# Antibody Fv mutations against PTS sugar transporter subunit IIA

The target was PTS sugar transporter subunit IIA from Vibrionaceae.

Target sequence: MVIQISGGRVIATMHEVMVKLQENRATLQAQVDDISILAAAKMLVVSGGSINWSISLETDENVQALSDATGIAAKE

Starting Fv, numbered sequentially along each chain: VH: EVQLVQSGAEVKKPGESLKISCKGSGYTFTAYKMAWVRQMPGKGLEWMGMINPKELDTRYSPSFQGQVTISADKSITTAYLQWSSLKASDTAMYYCARLSSSLGKAMDYWGQGTLVTVSS VL: DIVMTQTPLSSPVTLGQPASISCRSSQSLQFLDPTIYLSWLQQRPGQPPRLLIYKLSNRASGVPDRFSGSGAGTDFTLKISRVEAEDVGVYYCMQDLRLPVTFGGGTKVEIK

All structures and binding effects described here were computed, and none was measured.

## VH p.Thr58Ser and VL p.Leu99Tyr

Together, VH p.Thr58Ser and VL p.Leu99Tyr were predicted to improve binding greatly. In CDR-L3, leucine had packed against target Met14, and the larger tyrosine also reached the helical target residue Ala69. VH position 58 made no steady contact before or after, while VH Lys33 and Glu55 gained hydrogen bonds to the target backbone. A ring bridging loop and helix plausibly helped, although neither mutation was tested alone. Both were carried forward.

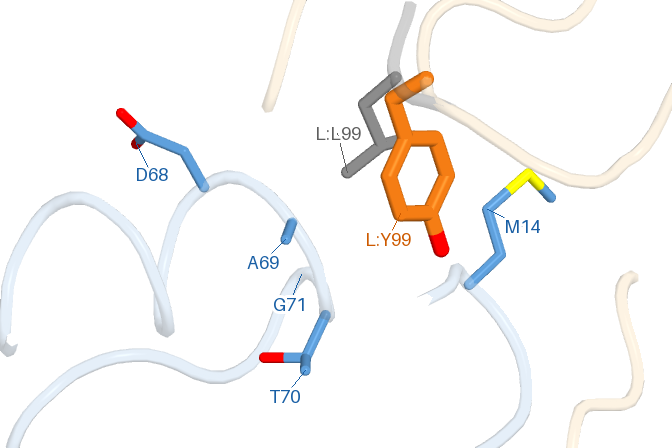
VL p.Leu99Tyr near target Met14 and Ala69, with the old side chain gray, the new one orange and target residues blue. In every panel, a dashed line is a polar contact in that particular model; the text goes by what most predictions agree on, which may be fewer bonds.

## VL p.Asp96Asn, p.Leu97Asp and p.Tyr99Phe

The CDR-L3 mutations p.Asp96Asn, p.Leu97Asp and p.Tyr99Phe left predicted binding about the same. Asn96 and Asp97 kept their backbone hydrogen bonds to target His15 and Met14 but gave up packing. In a shifted pose, VL Phe99 lay against target Met14, Asp68 and Gly71. Gains and losses apparently balanced, and the variant was not kept.

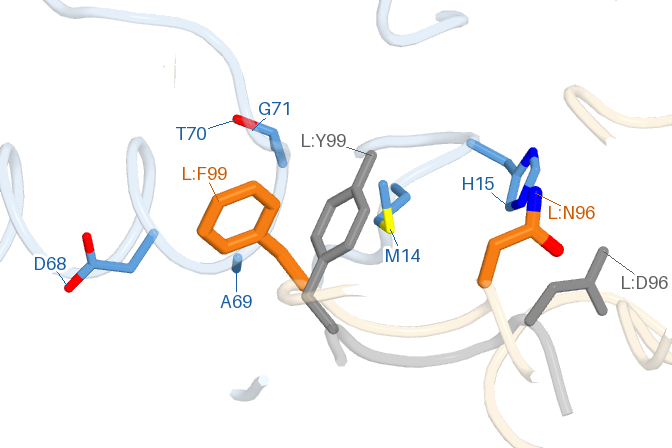
VL p.Tyr99Phe and p.Asp96Asn beside target Met14, His15, Asp68 and Gly71.

## VH p.Ser102Lys and VL p.Val101Ile

Combining VH p.Ser102Lys with VL p.Val101Ile was predicted to impair binding. In CDR-H3, serine's hydrogen bonds to target Asp33 gave way to a salt bridge between lysine and target Asp34. VL Ile101 rested on target Met14, as valine had. The new charge pair may not have repaid the lost bonds, and both mutations were dropped.

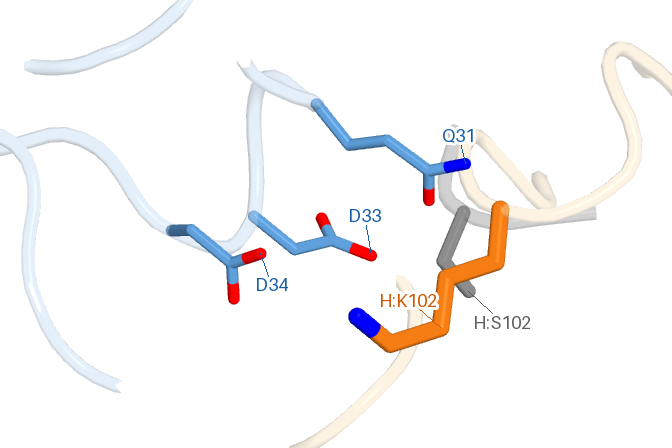
VH p.Ser102Lys near target Gln31, Asp33 and Asp34.

## VH p.Asp57Glu with VL p.Asp96Asn and p.Tyr99Phe

The variant carrying VH p.Asp57Glu with VL p.Asp96Asn and p.Tyr99Phe was predicted to impair binding greatly and was discarded. VH Asp57 had packed against target Ala73, whereas the longer glutamate hydrogen-bonded to its backbone. VL Asn96 lost packing on target Met14, and VL Phe99 exchanged target Ala69 for Gly71. Both VL mutations had been tolerated earlier, which cast suspicion on the glutamate, although that earlier variant also contained VL Asp97.

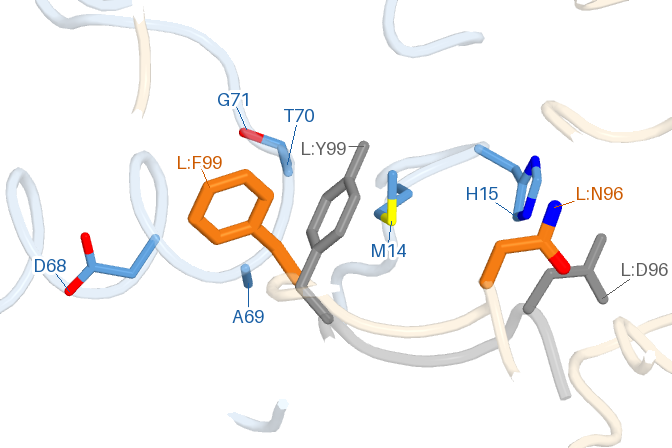
VL p.Tyr99Phe and p.Asp96Asn with target Met14, His15, Ala69 and Gly71.

## VH p.Met50Asn and VL p.Thr35Arg

VH p.Met50Asn and VL p.Thr35Arg were jointly predicted to impair binding, so neither was kept. In CDR-L1, threonine had only grazed target Glu16, while arginine packed against it and formed a salt bridge. VH Asn50 lost methionine's faint contact with target Gly71. Exposed salt bridges often yield little because water competes for both charges, but the contacts did not clearly explain the decline.

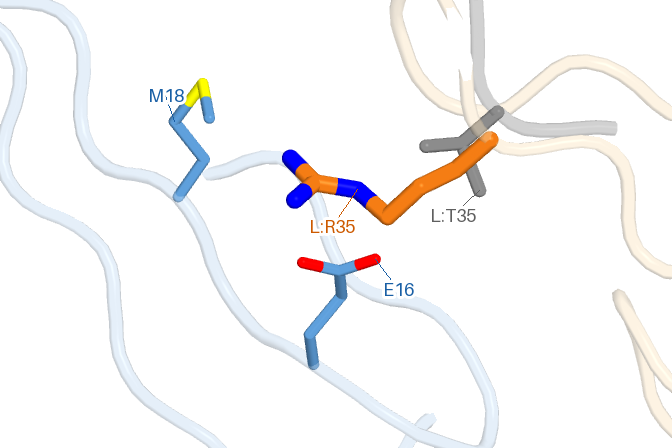
VL p.Thr35Arg beside target Glu16 and Met18.

## VH p.Asn52Ser and VL p.Tyr99Leu

Pairing VH p.Asn52Ser with the reversion VL p.Tyr99Leu was predicted to impair binding severely. Leucine still met target Met14 but no longer reached Ala69, and VH Ser52 lost asparagine's marginal contacts with target Gly71 and Ile72. Since VH Ser58 was still present, the result supported a role for the aromatic ring without isolating it. The best design so far was unchanged.

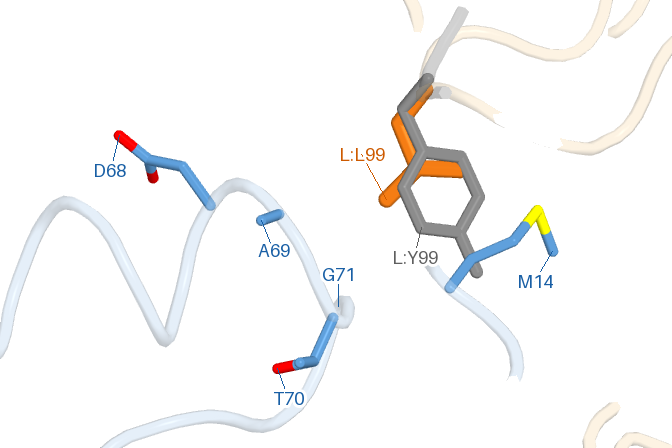
VL p.Tyr99Leu near target Met14 and Ala69.

## VH p.Leu99Asp and p.Ser101Asn with VL p.Tyr37Phe

This variant, VH p.Leu99Asp and p.Ser101Asn with VL p.Tyr37Phe, was predicted to impair binding greatly. In CDR-H3, leucine had packed against target Met14, and serine had touched target His15 and hydrogen-bonded to target Asp33. Their replacements only skimmed the surface. Lacking a hydroxyl, VL Phe37 lost the hydrogen bond to target Glu16, and the pose shifted. A charge beside hydrophobic methionine may have added to the cost. All three were rejected.

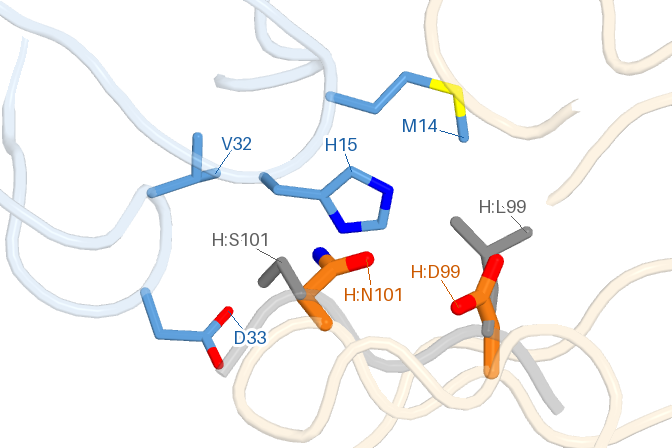
VH p.Ser101Asn and p.Leu99Asp with target Met14, His15, Val32 and Asp33.

## VL p.Leu32Phe and p.Asp96Pro

VL p.Leu32Phe together with p.Asp96Pro was predicted to impair binding sharply and was not kept. Leu32 had packed against target Met18, while VL Asp96 had touched target Met14 and hydrogen-bonded to His15. The variant could not be placed reliably, so its contacts were unknown. Proline restricts the backbone and lacks an amide hydrogen, which could have disturbed CDR-L3, but crowding by phenylalanine was also possible.

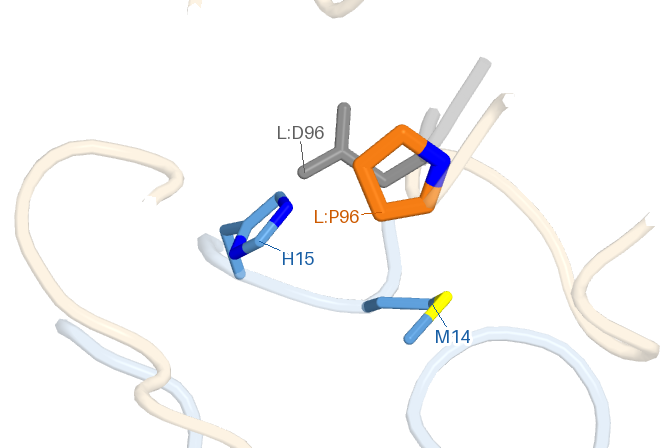
VL p.Asp96Pro with target Met14 and His15.

## VH p.Ala106Thr and VL p.Phe31His

The mutations VH p.Ala106Thr and VL p.Phe31His were predicted to impair binding. In CDR-L1, phenylalanine had covered target Ile11, Thr13, Glu16 and Met18, but the smaller, more polar histidine retained only Ile11. VH position 106 stayed at the fringe of the interface. Reduced coverage of this partly hydrophobic patch seemed the likelier cause, and the variant was set aside.

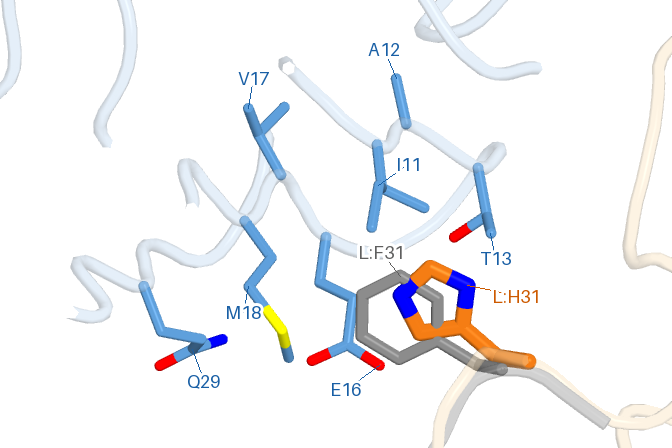
VL p.Phe31His near target Ile11, Thr13, Glu16 and Met18.

## VL p.Asp33Gly and p.Asp96Asn

Introducing VL p.Asp33Gly and p.Asp96Asn was predicted to improve binding, giving a new best design so far. VL position 33 had no steady contact in either form. Asn96 lost one hydrogen bond to target His15 but kept its backbone bond and its packing on target Met14. VL Leu32 gained target Glu16 and Gln29, and VL Arg98 bonded to the backbone of target Ala12. Removing negative charge in the region of target Glu16, or letting CDR-L1 relax around glycine, may have helped.

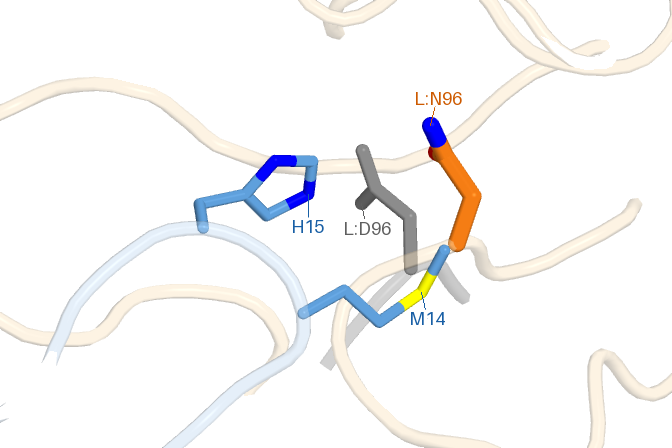
VL p.Asp96Asn beside target Met14 and His15.

## VH p.Arg59Val and VL p.Tyr99Met

VH p.Arg59Val with VL p.Tyr99Met was predicted to impair binding. In CDR-H2, arginine had hydrogen-bonded to target Ser67 and formed a salt bridge with target Asp68. Valine's short, nonpolar side chain could do neither and settled against target Gly71. VL Met99 kept target Met14 and exchanged Thr70 for Ala69. Losing either the polar contacts or the rigid ring could have mattered, and neither mutation was retained.

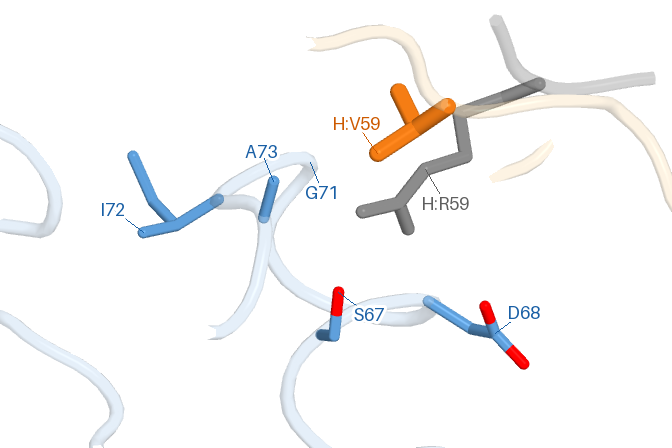
VH p.Arg59Val near target Ser67, Asp68 and Gly71.

## VL p.Leu97Asp and p.Tyr99Phe

With VL p.Leu97Asp and p.Tyr99Phe, predicted binding was essentially unchanged, and the best design so far stood. Asp97 lost leucine's packing on target Thr13 but preserved the bond between its backbone and that of target Met14. VL Phe99 kept target Met14 and lost Thr70. New contacts from VH Lys105 to target Met14, His15 and Asp33 may have compensated. The tyrosine hydroxyl seemed dispensable in this setting.

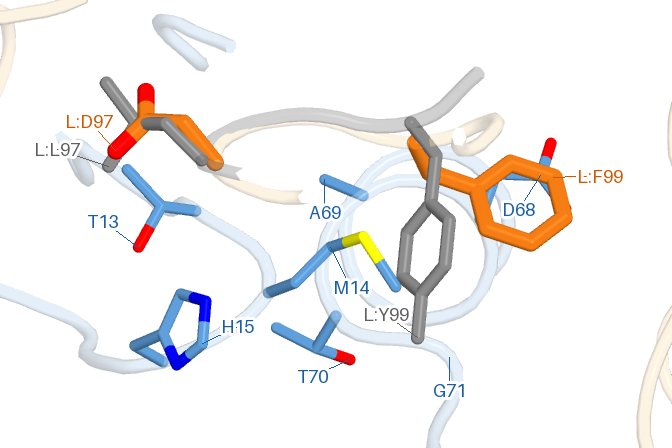
VL p.Tyr99Phe and p.Leu97Asp with target Thr13, Met14 and Thr70.

## VH p.Met50Asn and VL p.Phe31Ser

The pair VH p.Met50Asn and VL p.Phe31Ser was predicted to impair binding and was dropped. Serine hydrogen-bonded to target Thr13 and Glu16, replacing phenylalanine's packing on those residues and Ile11. VH Asn50 again made no steady contact. As with histidine, a polar side chain seemed a poor substitute at VL position 31, although the VH mutation had also appeared in an earlier unfavorable variant.

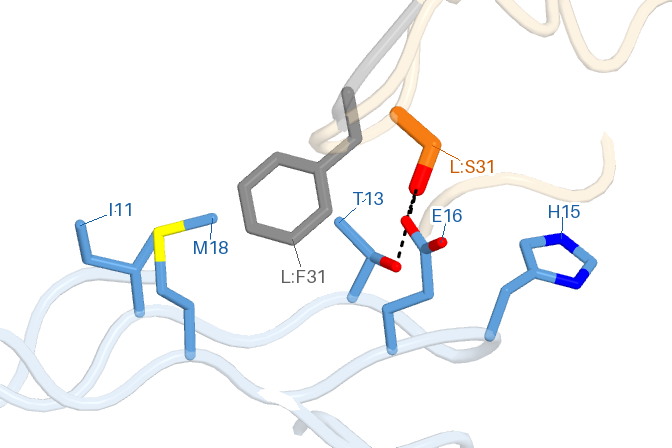
VL p.Phe31Ser beside target Ile11, Thr13 and Glu16.

## VH p.Pro53Ala and p.Arg59Lys with VL p.Leu97Asp

VH p.Pro53Ala and p.Arg59Lys, combined with VL p.Leu97Asp, were predicted to improve binding, and all three were carried forward. Lysine replaced arginine's contacts with a hydrogen bond to the backbone of target Asp68. VH position 53 had no steady contact either way, though removing proline may have eased CDR-H2. VL Asp97 lost target Thr13 but kept its backbone bond, while VH Lys105 engaged target Met14 and His15. No single mutation could be credited.

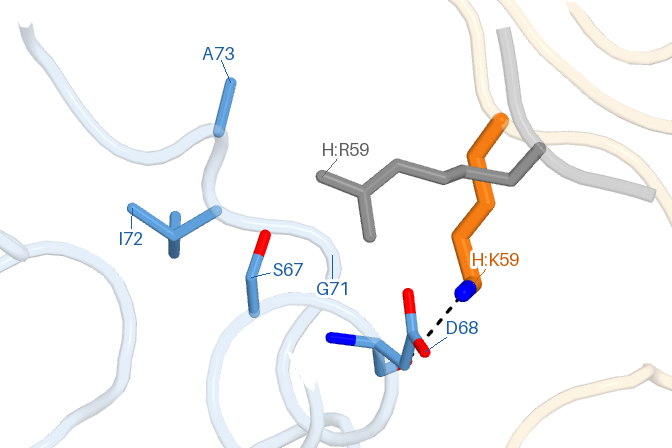
VH p.Arg59Lys near target Ser67 and Asp68.

## VL p.Leu32Phe, p.Asp97Ser and p.Val101Arg

The VL combination p.Leu32Phe, p.Asp97Ser and p.Val101Arg was predicted to impair binding greatly and was discarded. Leu32 had nestled among target Ile11, Ala12, Thr13, Glu16 and Met18, while VL Asp97 and Val101 had both contacted target Met14. No trustworthy pose emerged. Phenylalanine, present in both variants that lacked a pose, may have been too bulky, and a long, charged arginine probably suited valine's nonpolar site poorly.

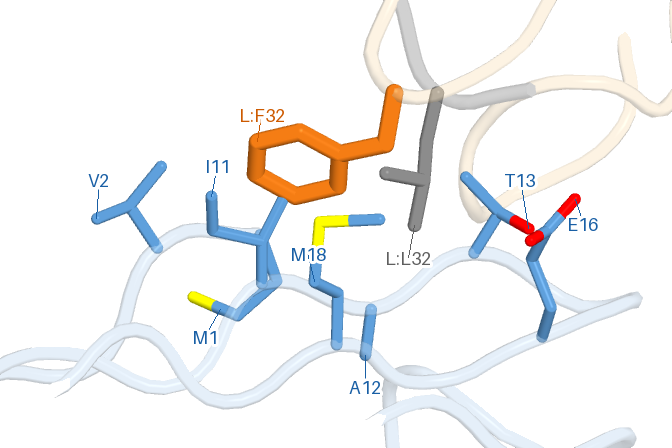
VL p.Leu32Phe laid onto the earlier design's pose, near target Ile11, Thr13, Glu16 and Met18.

## VH p.Lys59Leu and VL p.Asp97Ile

VH p.Lys59Leu plus VL p.Asp97Ile was predicted to impair binding severely. Leucine lost the hydrogen bond to target Asp68 and only brushed that residue. Isoleucine kept the backbone bond and restored packing on target Thr13, but VH Lys105 lost its hold on target Met14 and His15. The added packing apparently did not offset these losses, and the variant was not kept.

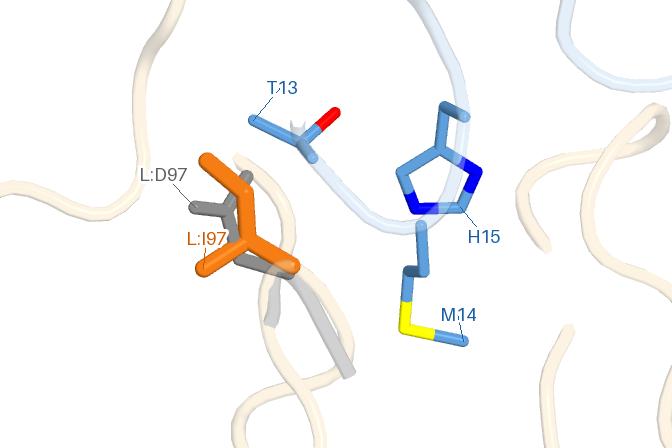
VL p.Asp97Ile beside target Thr13, Met14 and His15.

## The resulting design and the target's preferences

The best design overall carried VH p.Pro53Ala, p.Thr58Ser and p.Arg59Lys with VL p.Asp33Gly, p.Asp96Asn, p.Leu97Asp and p.Leu99Tyr. Together they were predicted to improve binding greatly over the start, with a confidently modelled interface.

Final sequence: VH: EVQLVQSGAEVKKPGESLKISCKGSGYTFTAYKMAWVRQMPGKGLEWMGMINAKELDSKYSPSFQGQVTISADKSITTAYLQWSSLKASDTAMYYCARLSSSLGKAMDYWGQGTLVTVSS VL: DIVMTQTPLSSPVTLGQPASISCRSSQSLQFLGPTIYLSWLQQRPGQPPRLLIYKLSNRASGVPDRFSGSGAGTDFTLKISRVEAEDVGVYYCMQNDRYPVTFGGGTKVEIK

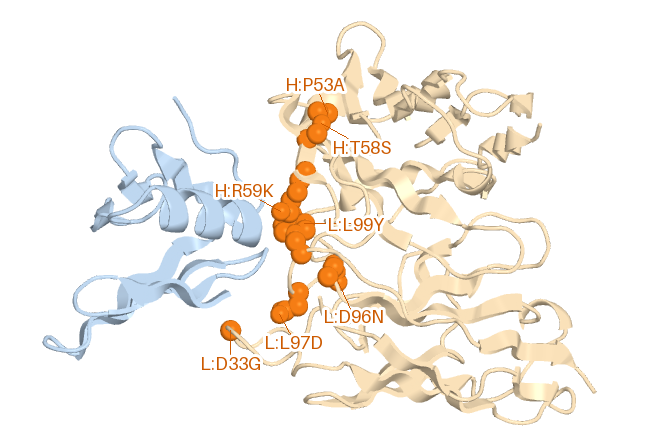
The final complex, with the target pale blue, the binder pale orange and side chains that differ from the start as orange spheres.

The predictions favored a binder that enclosed the target's Thr13–Met14–His15 loop. VL Asn96 and Asp97 supplied backbone hydrogen bonds, while VL Tyr37, the compact VL Val101 and VH Lys105 packed around the loop. An aromatic ring was preferred at VL position 99, between target Met14 and the nearby helix. Hydrophobic VL Phe31 and Leu32 suited the strand surface at target Ile11 and Met18, and a long, basic hydrogen-bond donor at VH position 59 suited target Asp68.

The predictions disfavored variants with polar residues at VL 31, phenylalanine at VL 32, proline at VL 96, aliphatic residues at VH 59, or charges replacing the nonpolar side chains beside target Met14. A new salt bridge did not guarantee a predicted gain. Because every variant combined mutations, these preferences for individual positions remained inferences.